Engineer: The target is a RelE/StbE family addiction module toxin from a Hyphomonadaceae bacterium.

Target sequence: MKILWLESAYLDLIGQIDFIATQNPNAAIGQLEVIENAVDNLSHFPEIGRPRRVASTRELIIQSSPLIVVYRYKPRKKVVQIIRVLHGKQNYPK

Starting nanobody sequence: QVQLVESGGGLVQAGGSLRLSCAASGSIFIIIKSGWYRQAPGKQRELVAAILALGTIFYADSVKGRFTISRDNAKNTVYLQMNSLKPGDTAVYYCNLLPIPGETLGSYWGQGTQVTVSS

Structure prediction before any mutation:
């Protein structure tokens, strides 16, 4: 399964990690590893995220992180598109 | 594809200095993290120093004040200046890069360079 990062998603990741790093650089490094591992798991189990009604997207809730990965699974193309990386308390436009 | 080439390791007496370099080649749009890890025999690989995309720098407590990480974005090269070396710094040092080369996110690792600090 291919994992594709949209520009919105990697910009989100950079911003979220930078915010954490201003408070605790070690925690920021740990969160990067957590996100990388969680997204890699989607390449094996693309349907583990919670479905959303809007835009046929799913949310991956990561137990050890305040960050949520919003993604779309395209089974016919064997692709997972990473759309957003949001803090769990954020509302995002649909 | 991204390839990493480390250089600058070697044998040095305690109190000495070495400068490690890691040159990255390939298609790189954004580098989210660049850093150095080390692994001594019988121990787990540990993070030594890292630079994040927006410039925040991390150092392991064991190397603060002695090691300096820097990067040259024009050359896609990361450096580790290691001063006041101790025998406990003996390890294989690995360059690590987390880039976004277009469609994929993946960690890349160098082959490692040996640093040996003698008493």
């Amino acid at each position: 399964m291919k994992i594709l990062w949209l520009e919105s998603a990697y910009l989100d990741l950079i911003g979220q990690i930078d915010f954490i790093a201003t408070q605790n650089p070690n925690a920021a490094i740990g969160q990067l590893e957590v996100i990388e591992n969680a997204v890699d798991n989607l390449s094996h189990f693309p349907e583990i995220g919670r479905p959303r009604r809007v835009a046929s997207t799913r949310e991956l809730i990561i137990q050890s992180s305040p960050l949520i990965v919003v993604y779309r699974y395209k089974p016919r193309k064997k692709v997972v598109q990473i759309i957003r990386v949001l803090h769990g308390k954020q509302n995002y436009p649909k | 594809q991204v390839q990493l080439v480390e250089s600058g390791g070697g044998l040095v007496q305690a109190g000495g200095s070495l400068r490690l370099s890691c040159a990255a080649s390939g298609s790189i749009f954004i580098i989210i993290k660049s850093g150095w890890y080390r692994q001594a025999p019988g121990k787990q690989r540990e993070l030594v120093a890292a630079i994040l995309a927006l410039g925040t720098i991390f150092y392991a407590d064991s190397v603060k004040g002695r090691f300096t990480i820097s990067r040259d974005n024009a050359k896609n090269t990361v450096y580790l200046q290691m001063n006041s070396l101790k025998p406990g710094d003996t390890a294989v040092y690995y360059c690590n890069l987390l880039p976004i080369p277009g469609e994929t996110l993946g960690s890349y690792w160098g082959q490692g360079t040996q640093v040996t600090v003698s008493s």

Analyst: Every structure and binding outcome here is predicted from a modeled interface, not measured.

Engineer: Numbering each chain sequentially, the first candidate puts I32R in the binder's CDR1 and F58S in CDR2. What happens?

Analyst: Binder I32 rests against target L13 and L32, and F58 against target P25 and N26. The pair brings a large predicted loss and is dropped. No reliable pose emerges. A charge among leucines and a missing ring could both hurt, but their effects can't be separated.

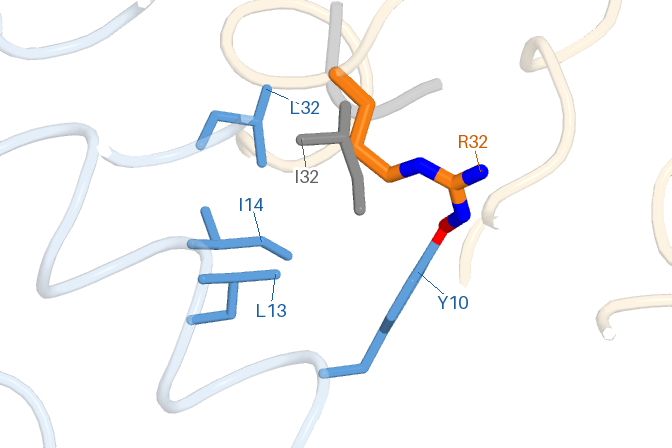
I32R near target Y10, L13, I14 and L32, with the old side chain gray, the new one orange and target residues blue. Each close-up shows one of several predicted models, with close polar atoms joined by dashes; the text goes by what most predictions agree on, which may be fewer bonds.

Engineer: What about T56R, where the CDR2 threonine touches target A21?

Analyst: It is predicted to bind better and becomes the baseline. Arginine lies along target D18, A21 and T22, forming a salt bridge with D18. Its reach and positive charge probably suit this acidic spot on the helix.

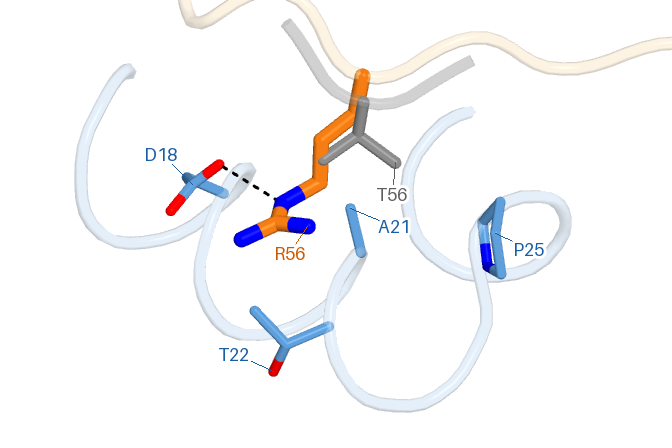
T56R beside target D18, A21, T22 and P25.

Engineer: And R56N with I57Y and E103D?

Analyst: Binder R56 holds that bridge, I57 grazes target P25, and E103 in CDR3 pairs with target K2. The combination is computed to be unfavorable. N56 hydrogen-bonds to target D18 and Y57 stays peripheral, while D103 only brushes the target strand. Losing both salt bridges is a plausible cause.

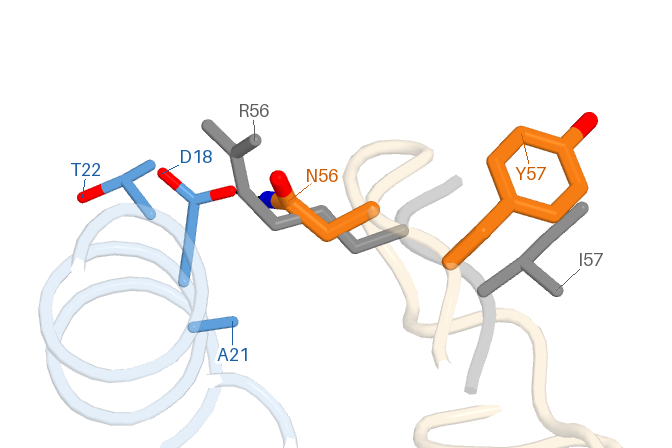
R56N and I57Y with target D18, A21 and T22.

Engineer: How do F29D, I30V and K33A fare together in CDR1?

Analyst: Binder F29 and I30 lean on target Y10, and K33 on target I29 and L32. The result is a predicted loss. D29 and V30 make no lasting contact, and A33 hardly reaches target L32. Binder P101 gains contacts with target W5 and L13, apparently too little to offset the lost packing.

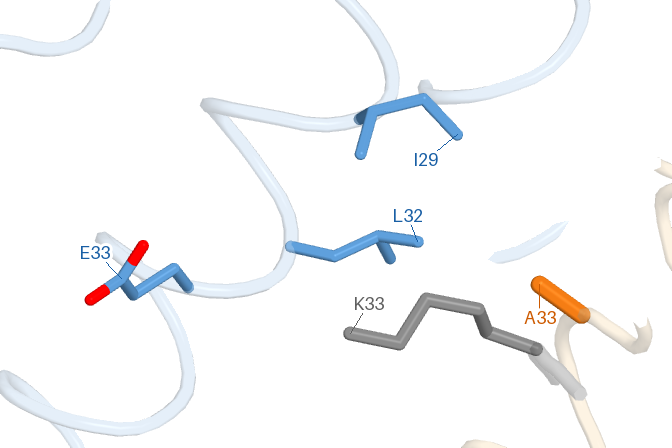
K33A near target I29, L32 and E33.

Engineer: Next come L52M, E103M and L105Y. Binder L52 touches target I29, E103 bridges to target K2, and L105 sits against target W5.

Analyst: This candidate is predicted to bind far worse. M52 adds target L32, but M103 and Y105 disengage, and binder S107 loses its backbone hydrogen bond to target E36. A loosened CDR3 may be responsible, though no mutation is isolated.

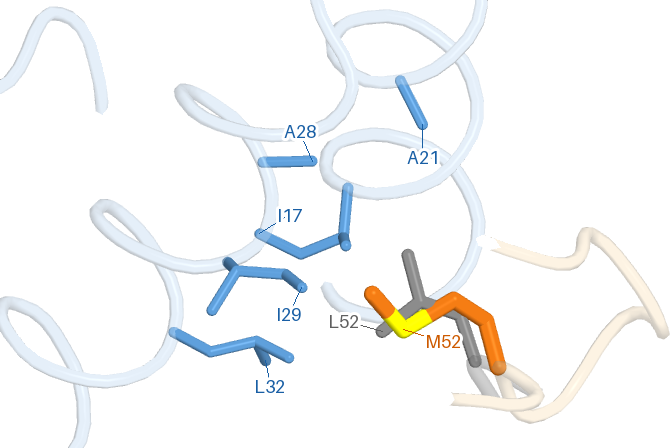
L52M among target I17, A21, A28, I29 and L32.

Engineer: What does K33V do alone, given the lysine's contacts with target I29 and L32?

Analyst: It is predicted to be deleterious. Valine keeps only target L32, and binder L47 and L52 also lose target I29. In this setting, the short, branched side chain may leave that patch less well covered.

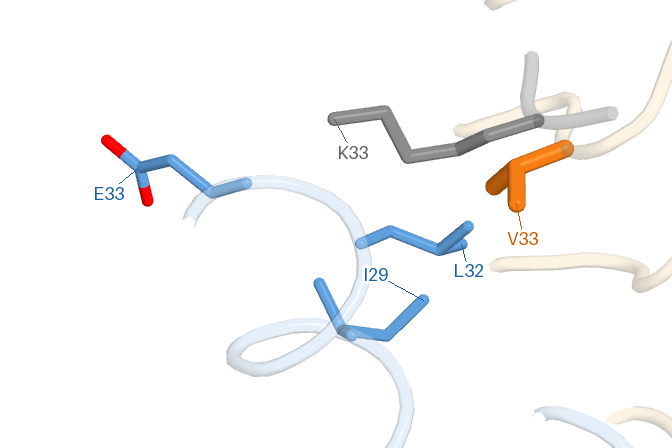
K33V facing target I29, L32 and E33.

Engineer: Suppose that lysine changes through K33L, alongside T104L, where the threonine skims target K2 and I3?

Analyst: That is computed to be unfavorable. L33 retains target I29 and L32, while L104 packs against target I3 and hydrogen-bonds to it backbone to backbone. Some packing slips elsewhere, but the contacts don't clearly explain the result.

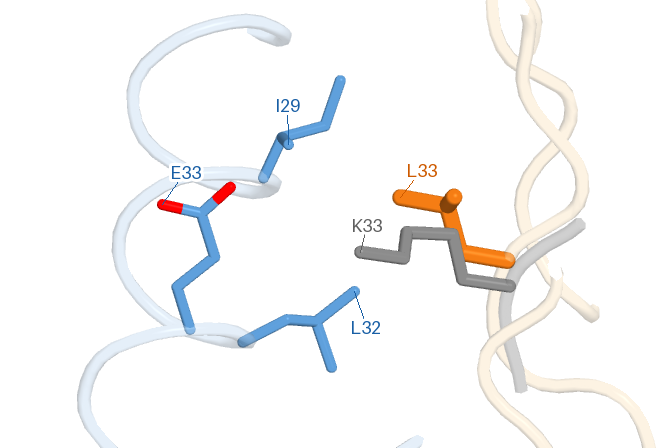
K33L with target I29, L32 and E33.

Engineer: And F58L? The baseline's ring covers target P25, N26 and I29.

Analyst: It is predicted to be neutral, so the baseline still carries only T56R. Leucine keeps target P25 and I29, suggesting that the ring and its contact with target N26 are dispensable.

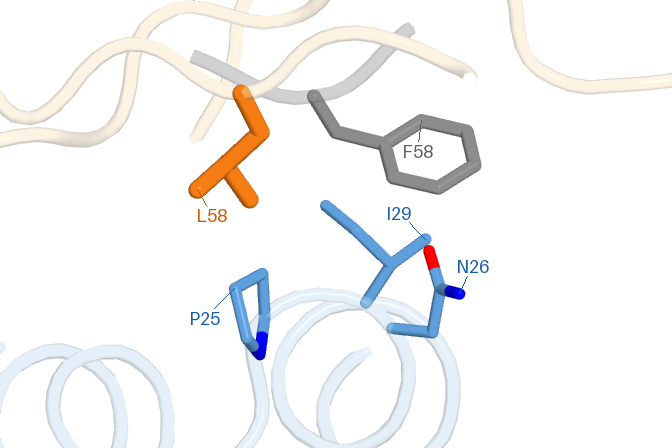
F58L beside target P25, N26 and I29.

Engineer: What if F58I replaces that ring, while I30V trims the isoleucine on target Y10?

Analyst: There is a predicted gain, and both mutations join the baseline. V30 still meets target Y10, and I58 meets target P25 and I29. Compact branched side chains may fit well, but the contacts resemble leucine's at binder position 58 and don't reveal which mutation helps.

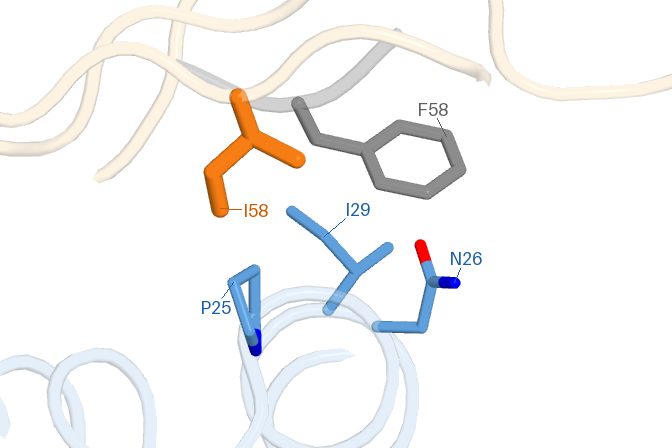
F58I beside target P25, N26 and I29.

Engineer: In CDR3, what about I100V and T104S?

Analyst: Binder I100 lies against target W5 and Y10, and T104 grazes target K2 and I3. The pair is predicted to bind about as well and isn't kept. V100 loses target W5, while S104 gains a backbone hydrogen bond with target I3, so the effects may cancel.

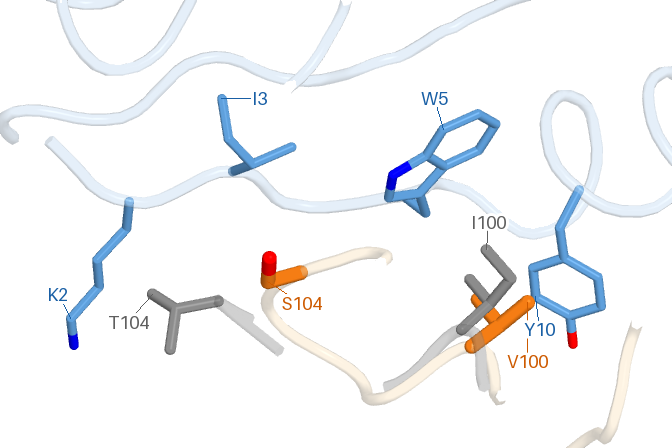
I100V and T104S with target K2, I3, W5 and Y10.

Engineer: Binder K33 now packs against only target L32. How does K33F do?

Analyst: It is predicted to bind worse. The ring reaches target I29 as well as L32, but binder I100 loses target W5. The cause is unclear, though more hydrophobic bulk here seems no help in itself.

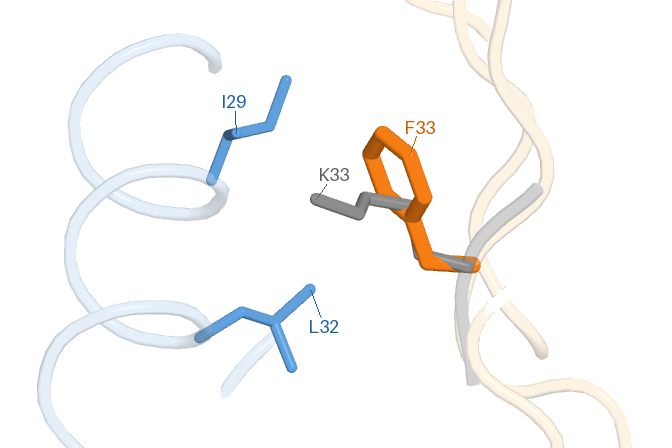
K33F near target I29 and L32.

Engineer: And R56V, replacing the arginine that bridges to target D18 and touches A21?

Analyst: A predicted loss follows. Valine keeps target A21 but cannot form the salt bridge. Binder L52 and L54 make new contacts with target D18, apparently without compensating. As with the candidate containing R56N, this points to the charge pair.

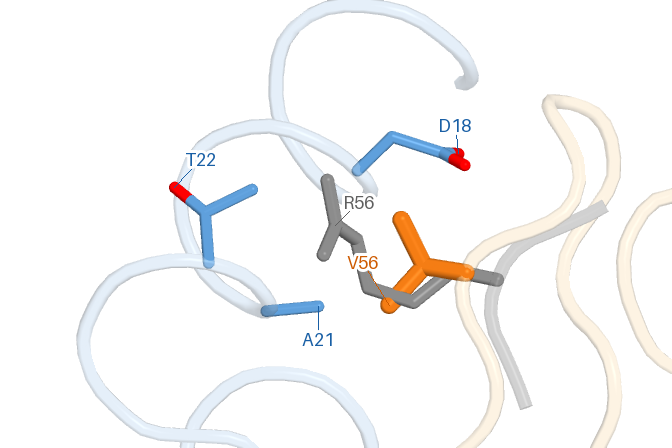
R56V with target D18, A21 and T22.

Engineer: What happens with K33A, E103G and S107R?

Analyst: Binder K33 rests on target L32, E103 now only brushes target K2, I3 and L4, and S107 has a backbone hydrogen bond to target E36. The set is computed to be favorable and becomes the baseline. G103 bonds backbone to backbone with target W5, and R107 forms a salt bridge with target E36. A33 scarcely meets target L32, so CDR3 plausibly supplies the gain, although nothing isolates it.

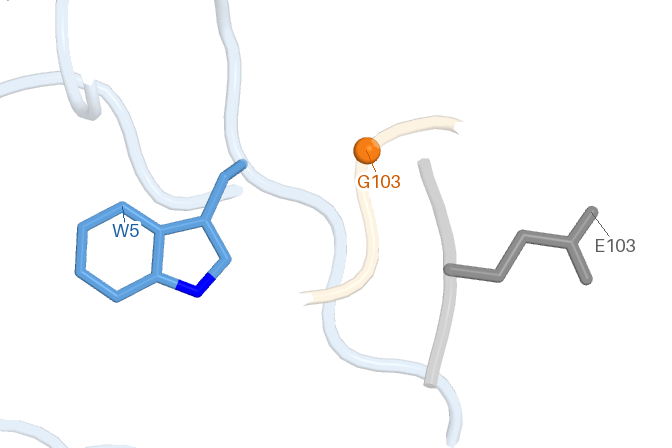
E103G near target W5, with the old binder laid onto the new pose.

Engineer: Then G102I and G103S? Binder G102 skims target L4, and G103 holds that bond to target W5.

Analyst: Together they are predicted to be deleterious. I102 packs against target W5 and E36, but S103 loses the backbone bond and makes only glancing contacts. Glycine may permit a loop shape that larger residues resist.

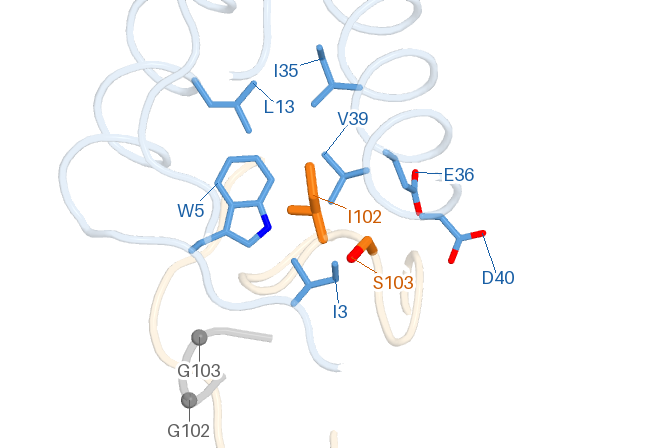
G102I and G103S near target I3, W5, E36 and D40, with the old binder laid onto the new pose.

Engineer: How about P99A and T104E? Binder P99 has no stable target contact, and T104 grazes target I3 and L4.

Analyst: The pair is predicted to be beneficial and is carried forward. A99 stays off the target, E104 packs against target K2, and binder I100 and L105 pick up target W5 and E36, respectively. Glutamate may suit the nearby lysine, though no salt bridge appears, or removing proline may let the loop settle.

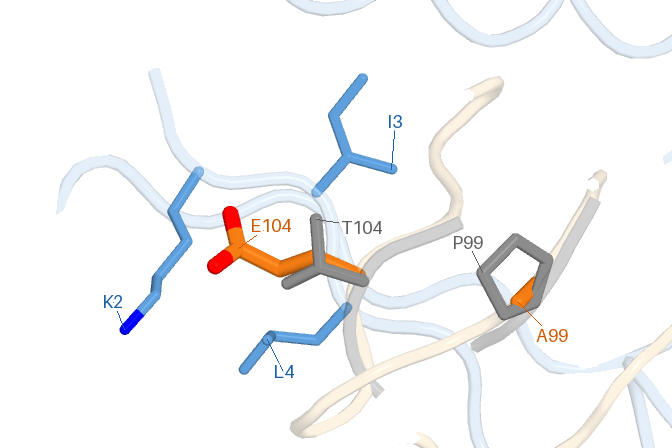
T104E and P99A with target K2, I3 and L4.

Engineer: What does I31T do, at a CDR1 position without lasting target contact?

Analyst: It is predicted to be neutral and isn't adopted. Threonine doesn't engage the target either, which probably explains the tolerance.

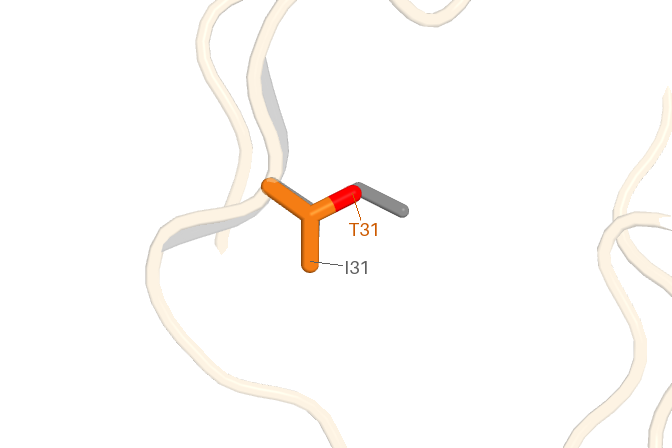
I31T, with no target residue close enough to be drawn.

Engineer: And I58M with L105A? Binder I58 touches target P25 and I29, and L105 touches target W5 and E36.

Analyst: This candidate is predicted to bind worse. M58 adds target N26, while A105 keeps target W5 but loses E36. Either reduced CDR3 packing or methionine's flexibility could be the cost.

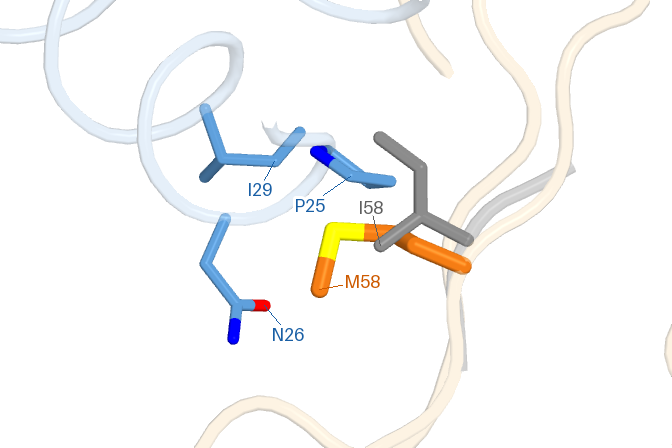
I58M beside target P25, N26 and I29.

Engineer: Which design comes out best overall?

Analyst: The baseline carrying I30V, K33A, T56R, F58I, P99A, E103G, T104E and S107R. It is predicted to bind far better than the start, with a confidently modeled interface.

Final sequence: QVQLVESGGGLVQAGGSLRLSCAASGSIFVIIASGWYRQAPGKQRELVAAILALGRIIYADSVKGRFTISRDNAKNTVYLQMNSLKPGDTAVYYCNLLAIPGGELGRYWGQGTQVTVSS

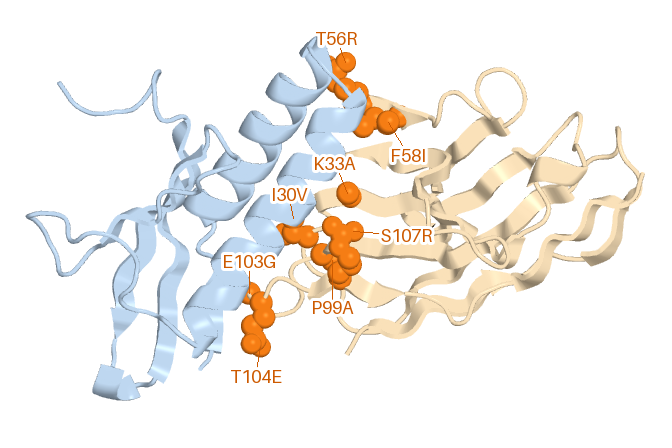
The final complex, with the target pale blue, the binder pale orange and side chains that differ from the start as orange spheres.

Engineer: So what does this target want from a binder?

Analyst: The predictions favor aliphatic side chains over its helices. Binder V30 and I100 cover target Y10, while binder I32, L52, A53, L54 and L98 cover the patch formed by target L13, I14, I17 and L32. Binder I58 and framework L47 meet target I29, with no ring needed at binder position 58.

Around that core, they favor arginine at binder 56 for target D18, the best-isolated gain. With support only from combined mutations, they also favor arginine at 107 for target E36, glutamate at 104 near target K2, glycine at 103 for backbone pairing with target W5, and leucine at 105 against that same tryptophan.

They argue against removing binder R56 or placing valine or phenylalanine at 33. Less directly, they warn against charge at binder 32, stripping the packing from target Y10, and replacing both CDR3 glycines. An added contact alone doesn't ensure a predicted gain.